Interviewer: The target is a DUF7344 domain-containing protein from Halorussus, possibly just one domain of it: MSNTDSDAEMYEWNGGPNLGTMNDSTLNQAFDLLRNQRRRYVLKTLHTEPETVFSVDKIADNVLTHDPEAGDRDSVLVDLHHKILPRLADESIIDFDARTGTVRYRGGELVDDLLVTLTE

The starting design is a 94-residue minibinder: SEAEKKRLFAQLIDNLLVQLARQAERAESADDDDDDDEPVSEATIRALARAFLRYHMRKLAKALGLDSSYVSRRLLRRYMRRFERLMRRRRRRR

This is the structural model for those sequences.
């Protein structure tokens, strides 16, 4: 039994447990979010548009406009519904209601700062 | 003391830079580029690293009780130059 893995690592960092946690898994997850080109376009849309609530249809239109490898609209919608938007919801970046096709941007200090760099 | 807080800040940010460079190097690799994912470009890595570094520098300064102006654009630029040097070193070895 490792007595240091669950207790000490979470609470030993000054400034809170987030610094230690971010150094291990959070940083890898942040970079991984940016590895997918379509996911980057979705993040840009959520950040640059003034709305907080988006339809999946609007997000798909932006993907079709900006991603040269988008494919047809039906394939983009499937990808958004089953891969991209669920992943962003799992990371707490959005609330995704698949039933209504509605996305609410939740954001956060880290995500907002990261997305500023994506907008040039 | 104020000087002690700044020394701890520098030590912790230097540790963060090493970990940031390690993860950035992993992001440049093409481990699973057959799944719509692609290696992250140098420009994207620099932009993400800058944002991540700025975020943590601000949080750490606040946690240590350093003044809000301590994390300046000049200080961030200095640490970004160190990050760039670490990335150059790692790229040369691999």
């Amino acid at each position: 039994m490792s007595n240091t893995d669950s207790d000490a690592e979470m609470y030993e960092w000054n400034g809170g447990p987030n610094l230690g946690t971010m150094n291990d898994s959070t940083l890898n997850q942040a970079f991984d979010l940016l590895r997918n080109q379509r996911r980057r376009y979705v993040l840009k849309t959520l950040h640059t548009e003034p709305e907080t609530v988006f339809s999946v249809d609007k997000i798909a239109d932006n993907v079709l406009t900006h991603d040269p490898e988008a494919g047809d609209r039906d394939s983009v919608l499937v990808d958004l519904h089953h891969k991209i938007l669920p992943r962003l919801a799992d990371e707490s970046i959005i609330d995704f209601d698949a039933r209504t096709g509605t996305v609410r941007y939740r954001g956060g200090e880290l995500v907002d700062d990261l997305l500023v760099t994506l907008t040039e | 003391s104020e000087a002690e807080k700044k020394r701890l800040f520098a030590q912790l940010i230097d540790n963060l830079l090493v970990q940031l460079a390690r993860q950035a190097e992993r992001a440049e690799s093409a481990d699973d580029d057959d799944d719509d994912d692609e290696p992250v470009s140098e420009a994207t890595i620099r932009a993400l690293a800058r944002a991540f570094l700025r975020y943590h520098m601000r949080k750490l300064a606040k946690a240590l009780g350093l003044d809000s102006s301590y994390v300046s654009r000049r200080l961030l630029r200095r640490y970004m130059r160190r990050f760039e040097r670490l990335m150059r070193r790692r790229r040369r070895r691999r």

Designer: All structures and binding outcomes here are computed predictions, not laboratory measurements.

Interviewer: The first mutant is D32E, in a loop of the binder. What happens?

Designer: It is predicted to be neutral. The side chain lengthens and keeps its charge, but the model cannot place the binder reliably with either residue. The starting design remains the current lead.

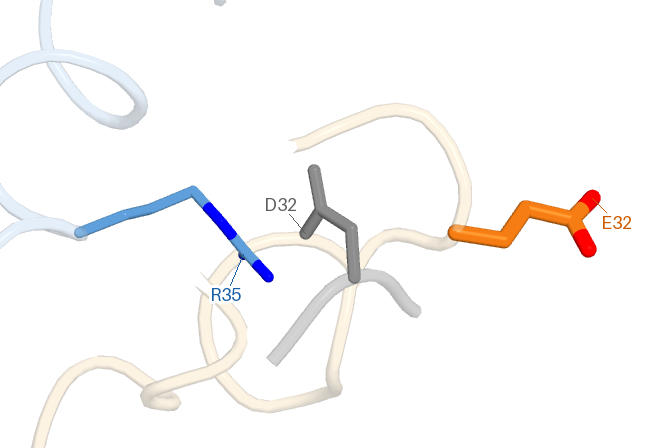
D32E near target R35, with the old side chain gray, the new one orange and target residues blue. Each close-up shows one of several predicted models, with close polar atoms joined by dashes; the description keeps to bonds found in a majority of the models.

Interviewer: What about reversing a charge in the binder's second helix, with R58E?

Designer: Predicted affinity is about the same. The glutamate finds no lasting partner on the target, and the edit is dropped.

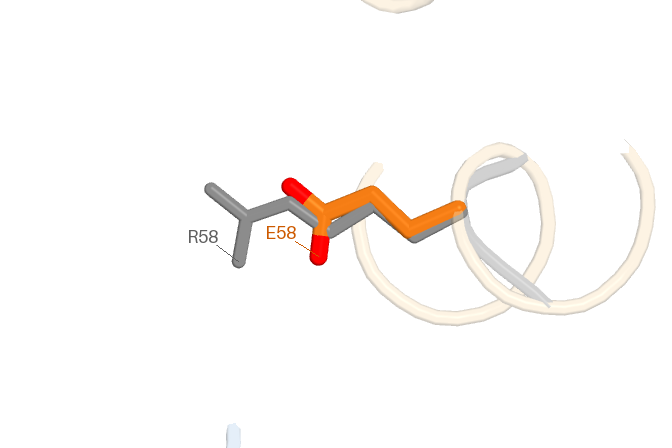
R58E, with the old binder laid onto the new pose and no target residue near enough to draw.

Interviewer: And D37E in the loop, together with Y55M in the second helix?

Designer: The predicted effect is neutral. Neither the longer acid nor the swap of an aromatic ring for a flexible chain settles how the binder sits, so neither stays.

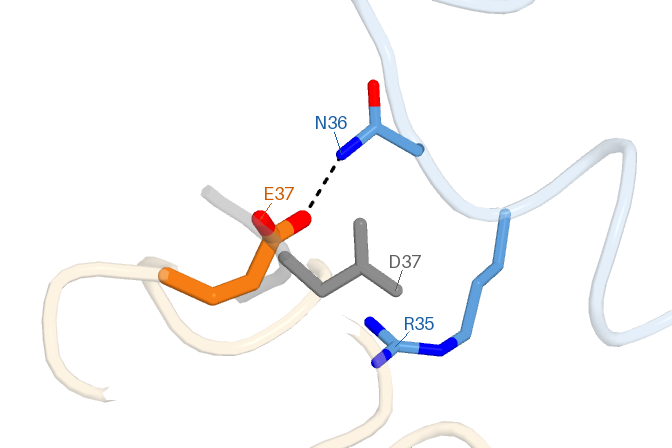
D37E near target R35 and N36, with the old binder laid onto the new pose.

Interviewer: How does A47E with H56N do, both in the second helix?

Designer: It comes out level in the prediction. Binder E47 grazes target L118 and binder N56 rests against target M22, but these contacts bring no clear gain, and the lead is unchanged.

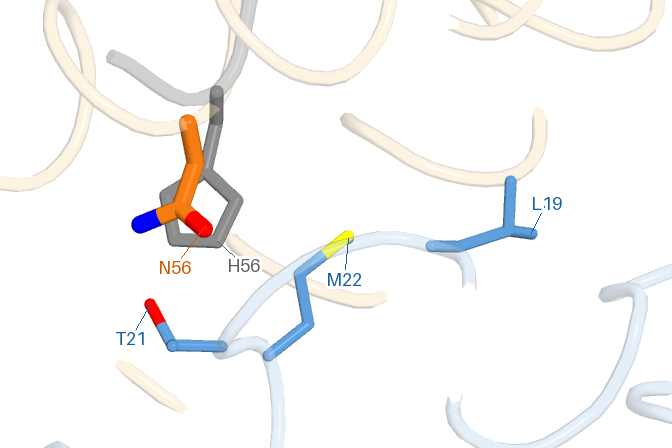
H56N beside target L19, T21 and M22.

Interviewer: Suppose that helix takes A47P and A63R.

Designer: Predicted binding hardly moves. Proline tends to disrupt helices, but with the binder's placement uncertain before and after, there may be little to lose. Both edits are set aside.

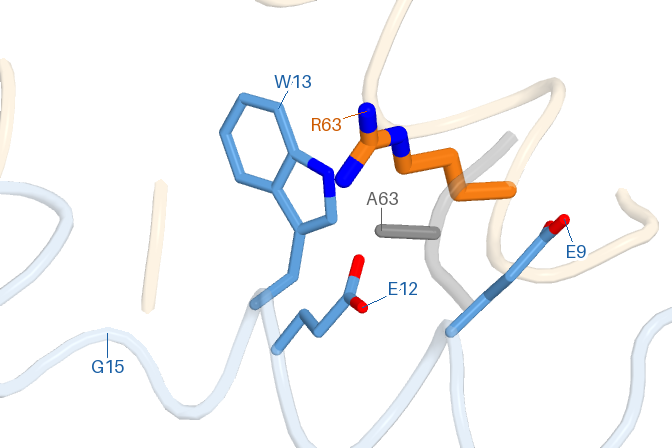
A63R with target E9, E12, W13 and G15.

Interviewer: What does Q23R, in the first helix, do alongside A47E?

Designer: The pair is predicted to be neutral. It adds a positive and a negative charge without yielding a dependable binding mode, so the starting design still leads.

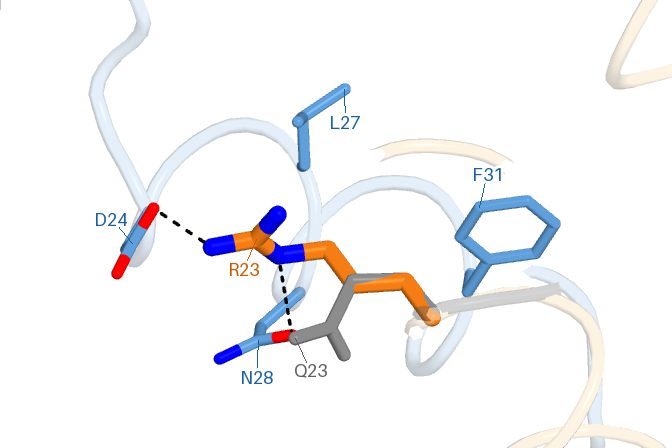
Q23R with target D24, L27, N28 and F31.

Interviewer: And Q23R paired with Q19R, one helical turn away?

Designer: Predicted affinity increases, and the binder now has a defined position. Its R19 forms a salt bridge with target D24 and a hydrogen bond to the backbone of target M22. Its R23 lies along target L27, N28 and F31, hydrogen-bonds to N28 and pairs with target D32, though it also comes near the like charge of target R35.

Arginine plausibly suits this patch because it can reach the acids while its long stem covers hydrophobic surface. Neither edit appears alone, so they share the credit. This mutant becomes the current lead.

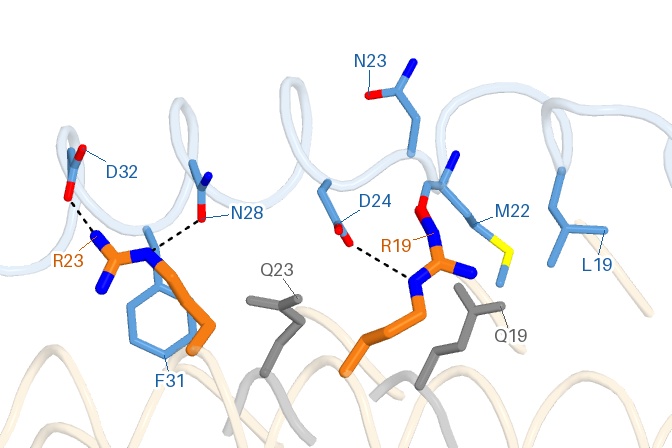
Q23R and Q19R with target L19, M22, N23, D24, N28, F31 and D32.

Interviewer: Building on that, what does A27Q do in the first helix?

Designer: It is predicted to weaken binding. Binder A27 makes a backbone hydrogen bond to target R35, and with glutamine the whole placement becomes uncertain. I infer that this close approach leaves little room for a longer side chain. Alanine stays.

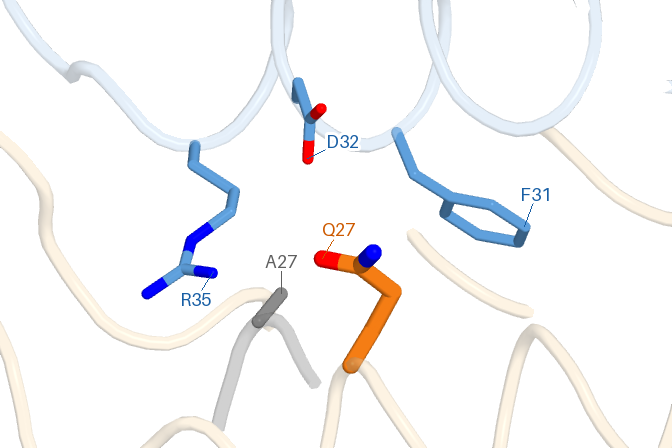
A27Q beside target F31, D32 and R35.

Interviewer: How about K5R with R19Y, in the same helix?

Designer: That mutant comes out behind in the prediction and loses its defined position. Binder K5 has no steady partner, whereas R19 holds target D24 and the M22 backbone. Tyrosine cannot form that salt bridge, which is a likely cause, though K5R is not ruled out.

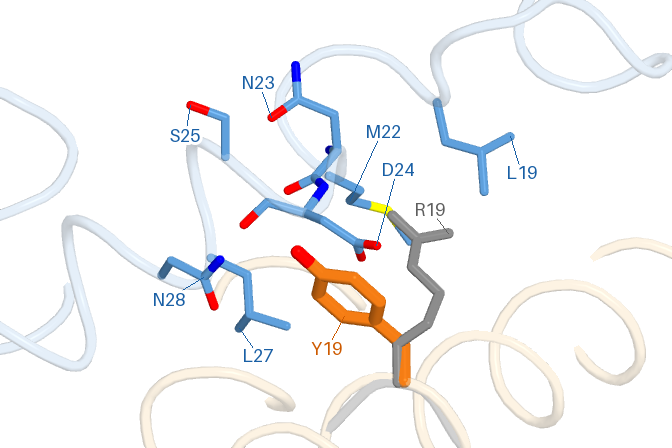
R19Y among target L19, M22, N23, D24, S25, L27 and N28, with the mutant laid onto the earlier design's pose.

Interviewer: What comes of L64F, in the second helix?

Designer: Predicted affinity is essentially unchanged. Neither leucine nor phenylalanine keeps hold of the target. Elsewhere, binder R58 gains a salt bridge to target D113 while binder R26 loses a hydrogen bond to target N28. The edit is not kept.

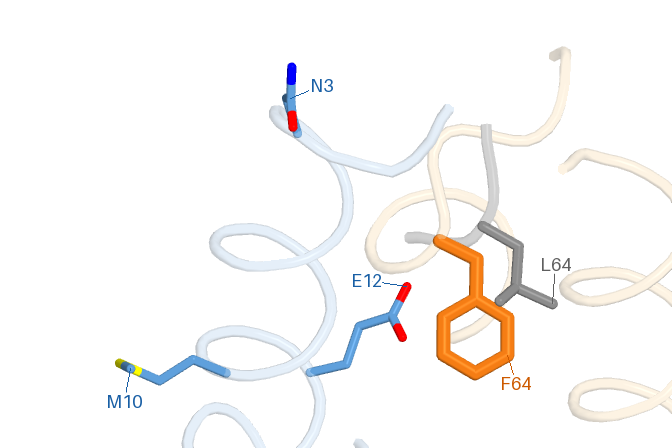
L64F with target N3, M10 and E12.

Interviewer: And I45R with A47L, earlier in that helix?

Designer: The predicted effect is negative. In the lead, binder I45 sits against target F31 and A47 just brushes target L118, while the mutant has no reliable placement. Replacing a hydrophobic contact with a charge may be the cost, but the leucine's share cannot be separated.

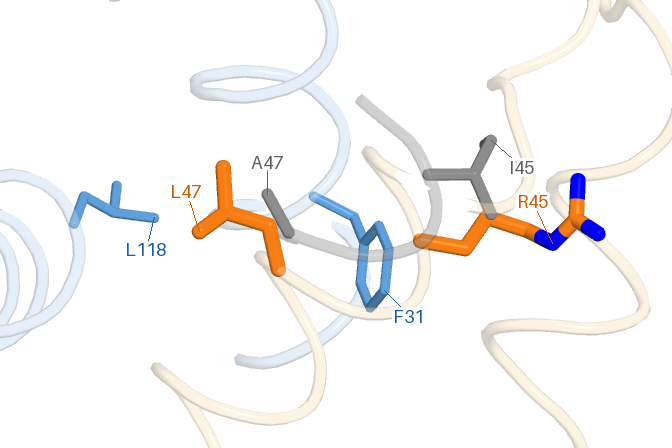
A47L and I45R with target F31 and L118.

Interviewer: What if each helix gets an edit, R26L and F52R?

Designer: Predicted affinity decreases sharply, and the binding mode dissolves. Binder R26 supplies a hydrogen bond to target N28, and F52 nestles among target L27, A30 and F31. Arginine seems a poor match for that nonpolar patch, although both edits remove contacts.

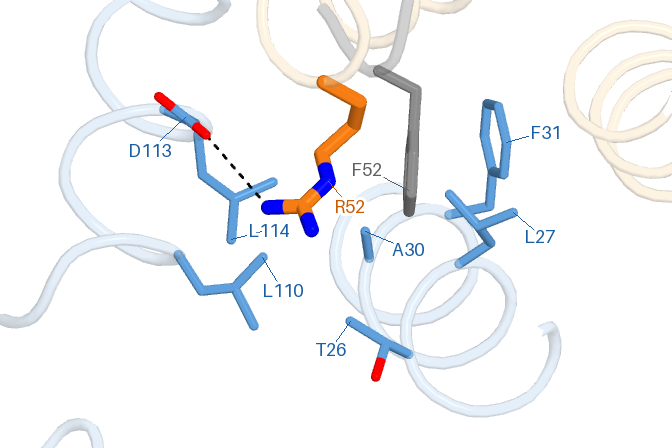
F52R with target T26, L27, A30, F31, L110, D113 and L114.

Interviewer: How do R19I and L48W fare?

Designer: They are predicted to be deleterious, leaving the binder's position uncertain. Isoleucine cannot reproduce R19's polar links to target D24 and M22. Binder L48 already fits among target F31, L34, R35 and L118, where tryptophan may be too large. Either could explain the drop.

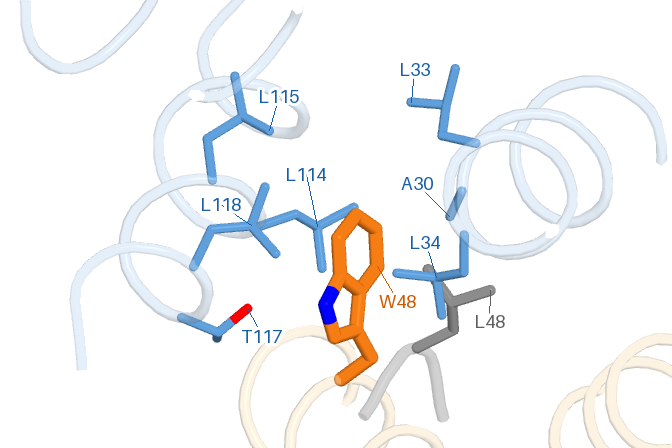
L48W with target A30, L33, L34, L114, L115, T117 and L118.

Interviewer: Then consider L20F with A51S.

Designer: This mutant falls behind in the prediction, with no dependable placement. Binder L20 touches target L27, and A51 tucks against target L114, T117 and L118. The ring may crowd the first site, or the hydroxyl may suit the largely nonpolar second site poorly.

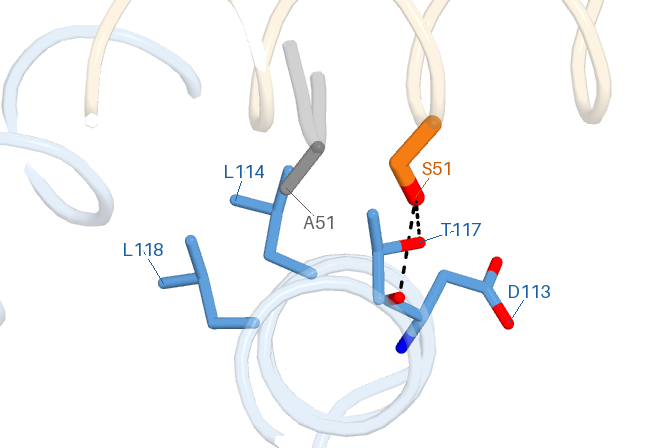
A51S beside target D113, L114, T117 and L118.

Interviewer: What about two tryptophans in the first helix, L20W and A27W?

Designer: They are predicted to weaken binding. The model no longer places the binder reliably, so L20's contact with target L27 and A27's bond to target R35 cannot be counted on. Crowding would fit every larger residue tried at these positions, though only 27 has been changed alone. The double-arginine design still leads.

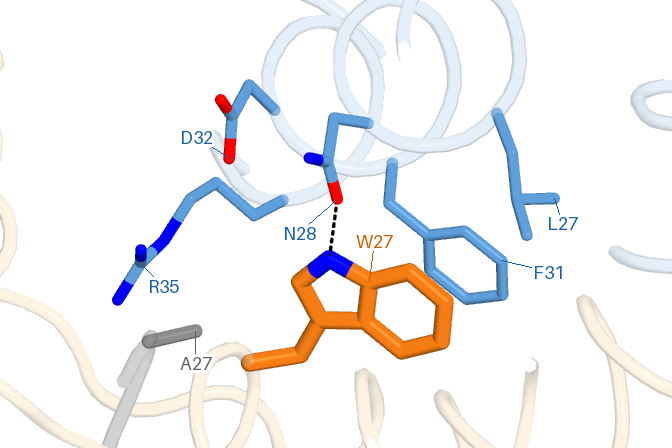
A27W with target L27, N28, F31, D32 and R35.

Interviewer: And L12V with L64Y?

Designer: The prediction is a tie. Binder L12 only skims target L19 and M22, valine loses that touch, and position 64 still has no steady partner. Binder E38 gains a backbone hydrogen bond to target R35 and escapes the like charge of target E69, with no net benefit. Neither edit is kept.

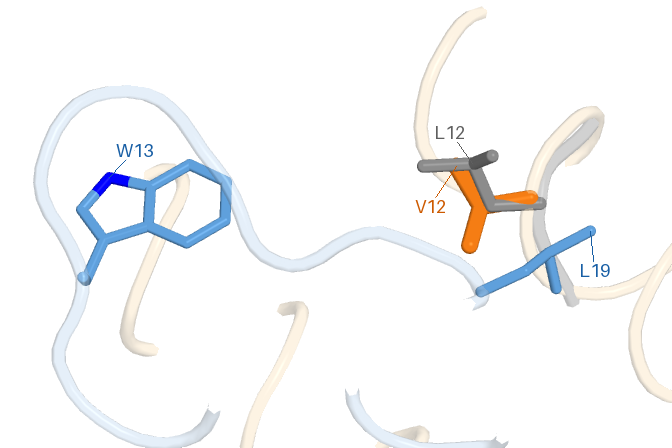
L12V near target W13 and L19.

Interviewer: What does A47M do by itself?

Designer: Predicted affinity increases greatly. Where alanine hardly reaches target L118, methionine lies against both L118 and target R40. Its long, flexible, nonpolar chain probably fills space that alanine leaves empty.

Other contacts shift too. Binder F52 gains target M22 and H56 gains target T21, while E38 bonds to target R35 through the backbone and leaves E69. Binder L16 loses target M22, and R26 loses its bond to target N28. This mutant is now the current lead.

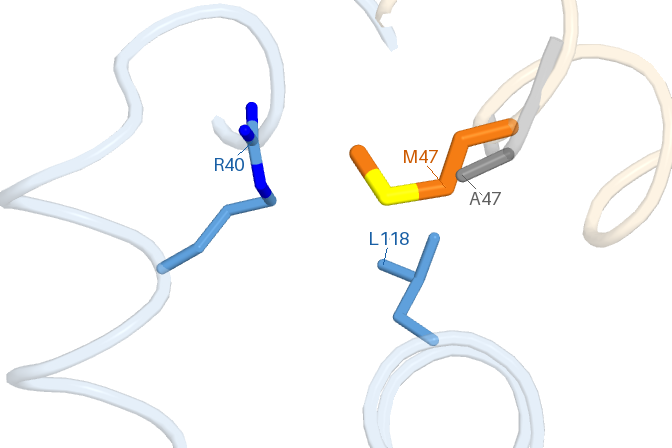
A47M with target R40 and L118.

Interviewer: On that design, what happens with D37E and L60V?

Designer: The pair is predicted to be beneficial. Binder L60 only grazes target L19, whereas valine settles against target G20, and binder L12 now rests on L19. This comes despite losing binder R23's hydrogen bond to target N28 and binder R58's salt bridge with target D113.

Position 37 has no steady target contact either way. A compact valine fitting closer to the target's loop is therefore the more visible explanation, but it is not isolated. Both edits enter the current lead.

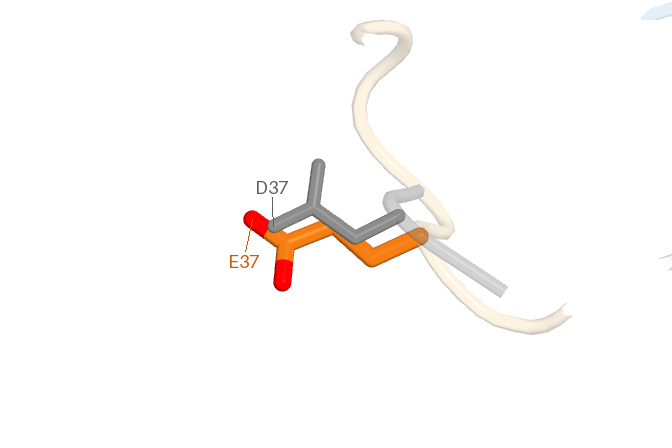
D37E, with no target residue near enough to draw.

Interviewer: How does A24K with V60F compare?

Designer: It comes out far behind in the prediction. Binder A24 lightly touches target F31, and lysine gives that up. Phenylalanine at 60 meets target T21 in place of G20, and binder R23 gains contact with target N28. The ring may be too bulky for the loop, but these modest shifts do not fully explain so large a drop. Both edits are dropped.

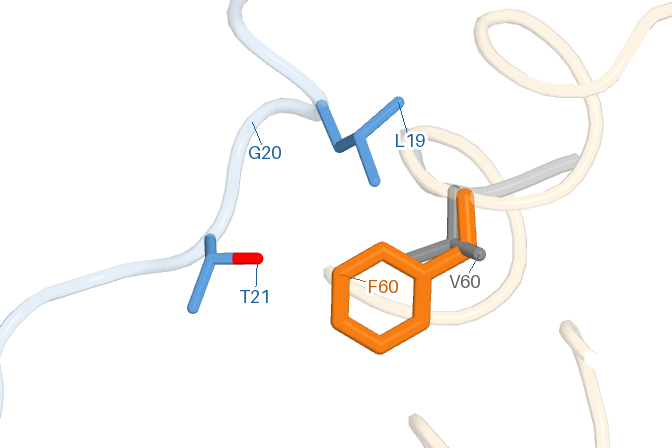
V60F beside target L19, G20 and T21.

Interviewer: Which design is best overall?

Designer: The one carrying Q19R, Q23R, D37E, A47M and L60V. It is predicted to bind far better than the start, and its interface is modelled with confidence.

Its sequence is: SEAEKKRLFAQLIDNLLVRLARRAERAESADDDDDDEEPVSEATIRMLARAFLRYHMRKVAKALGLDSSYVSRRLLRRYMRRFERLMRRRRRRR

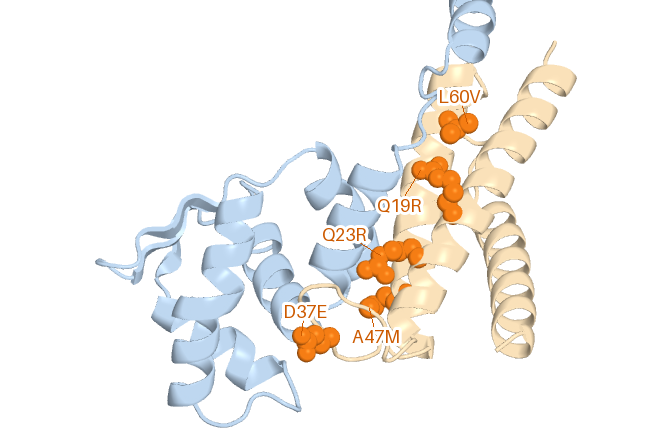
The final complex, with the target pale blue, the binder pale orange and the side chains that differ from the start as orange spheres.

Interviewer: So what does this target want from a binder?

Designer: The predictions favor a nonpolar core supplied mainly by the binder's second helix. Binder L48 and F52 cover the patch around target F31, A51 fits against target T117 and L118, and Y55 spans target M22, L110, D113 and L114. Methionine at 47, reaching target R40 and L118, is the clearest single gain. Along the target's loop from L19 to M22, the binder offers L12, H56, a compact V60 and A63.

Around that core, the predictions favor positive side chains facing target acids: binder R19 with D24, R23 with D32, R50 with E120 and K59 with E109. Binder R54 hydrogen-bonds to target T117, while the binder's E38 and V40 hold target R35. Several of these residues are never varied, so their roles rest on the modelled contacts alone.

The predictions favor keeping binder position 27 small, next to target F31. With less certainty, since the edits come in pairs, they also argue against losing R19, adding bulky rings at 20, 48 or 60, and putting charged or polar side chains at 24, 45, 51 or 52.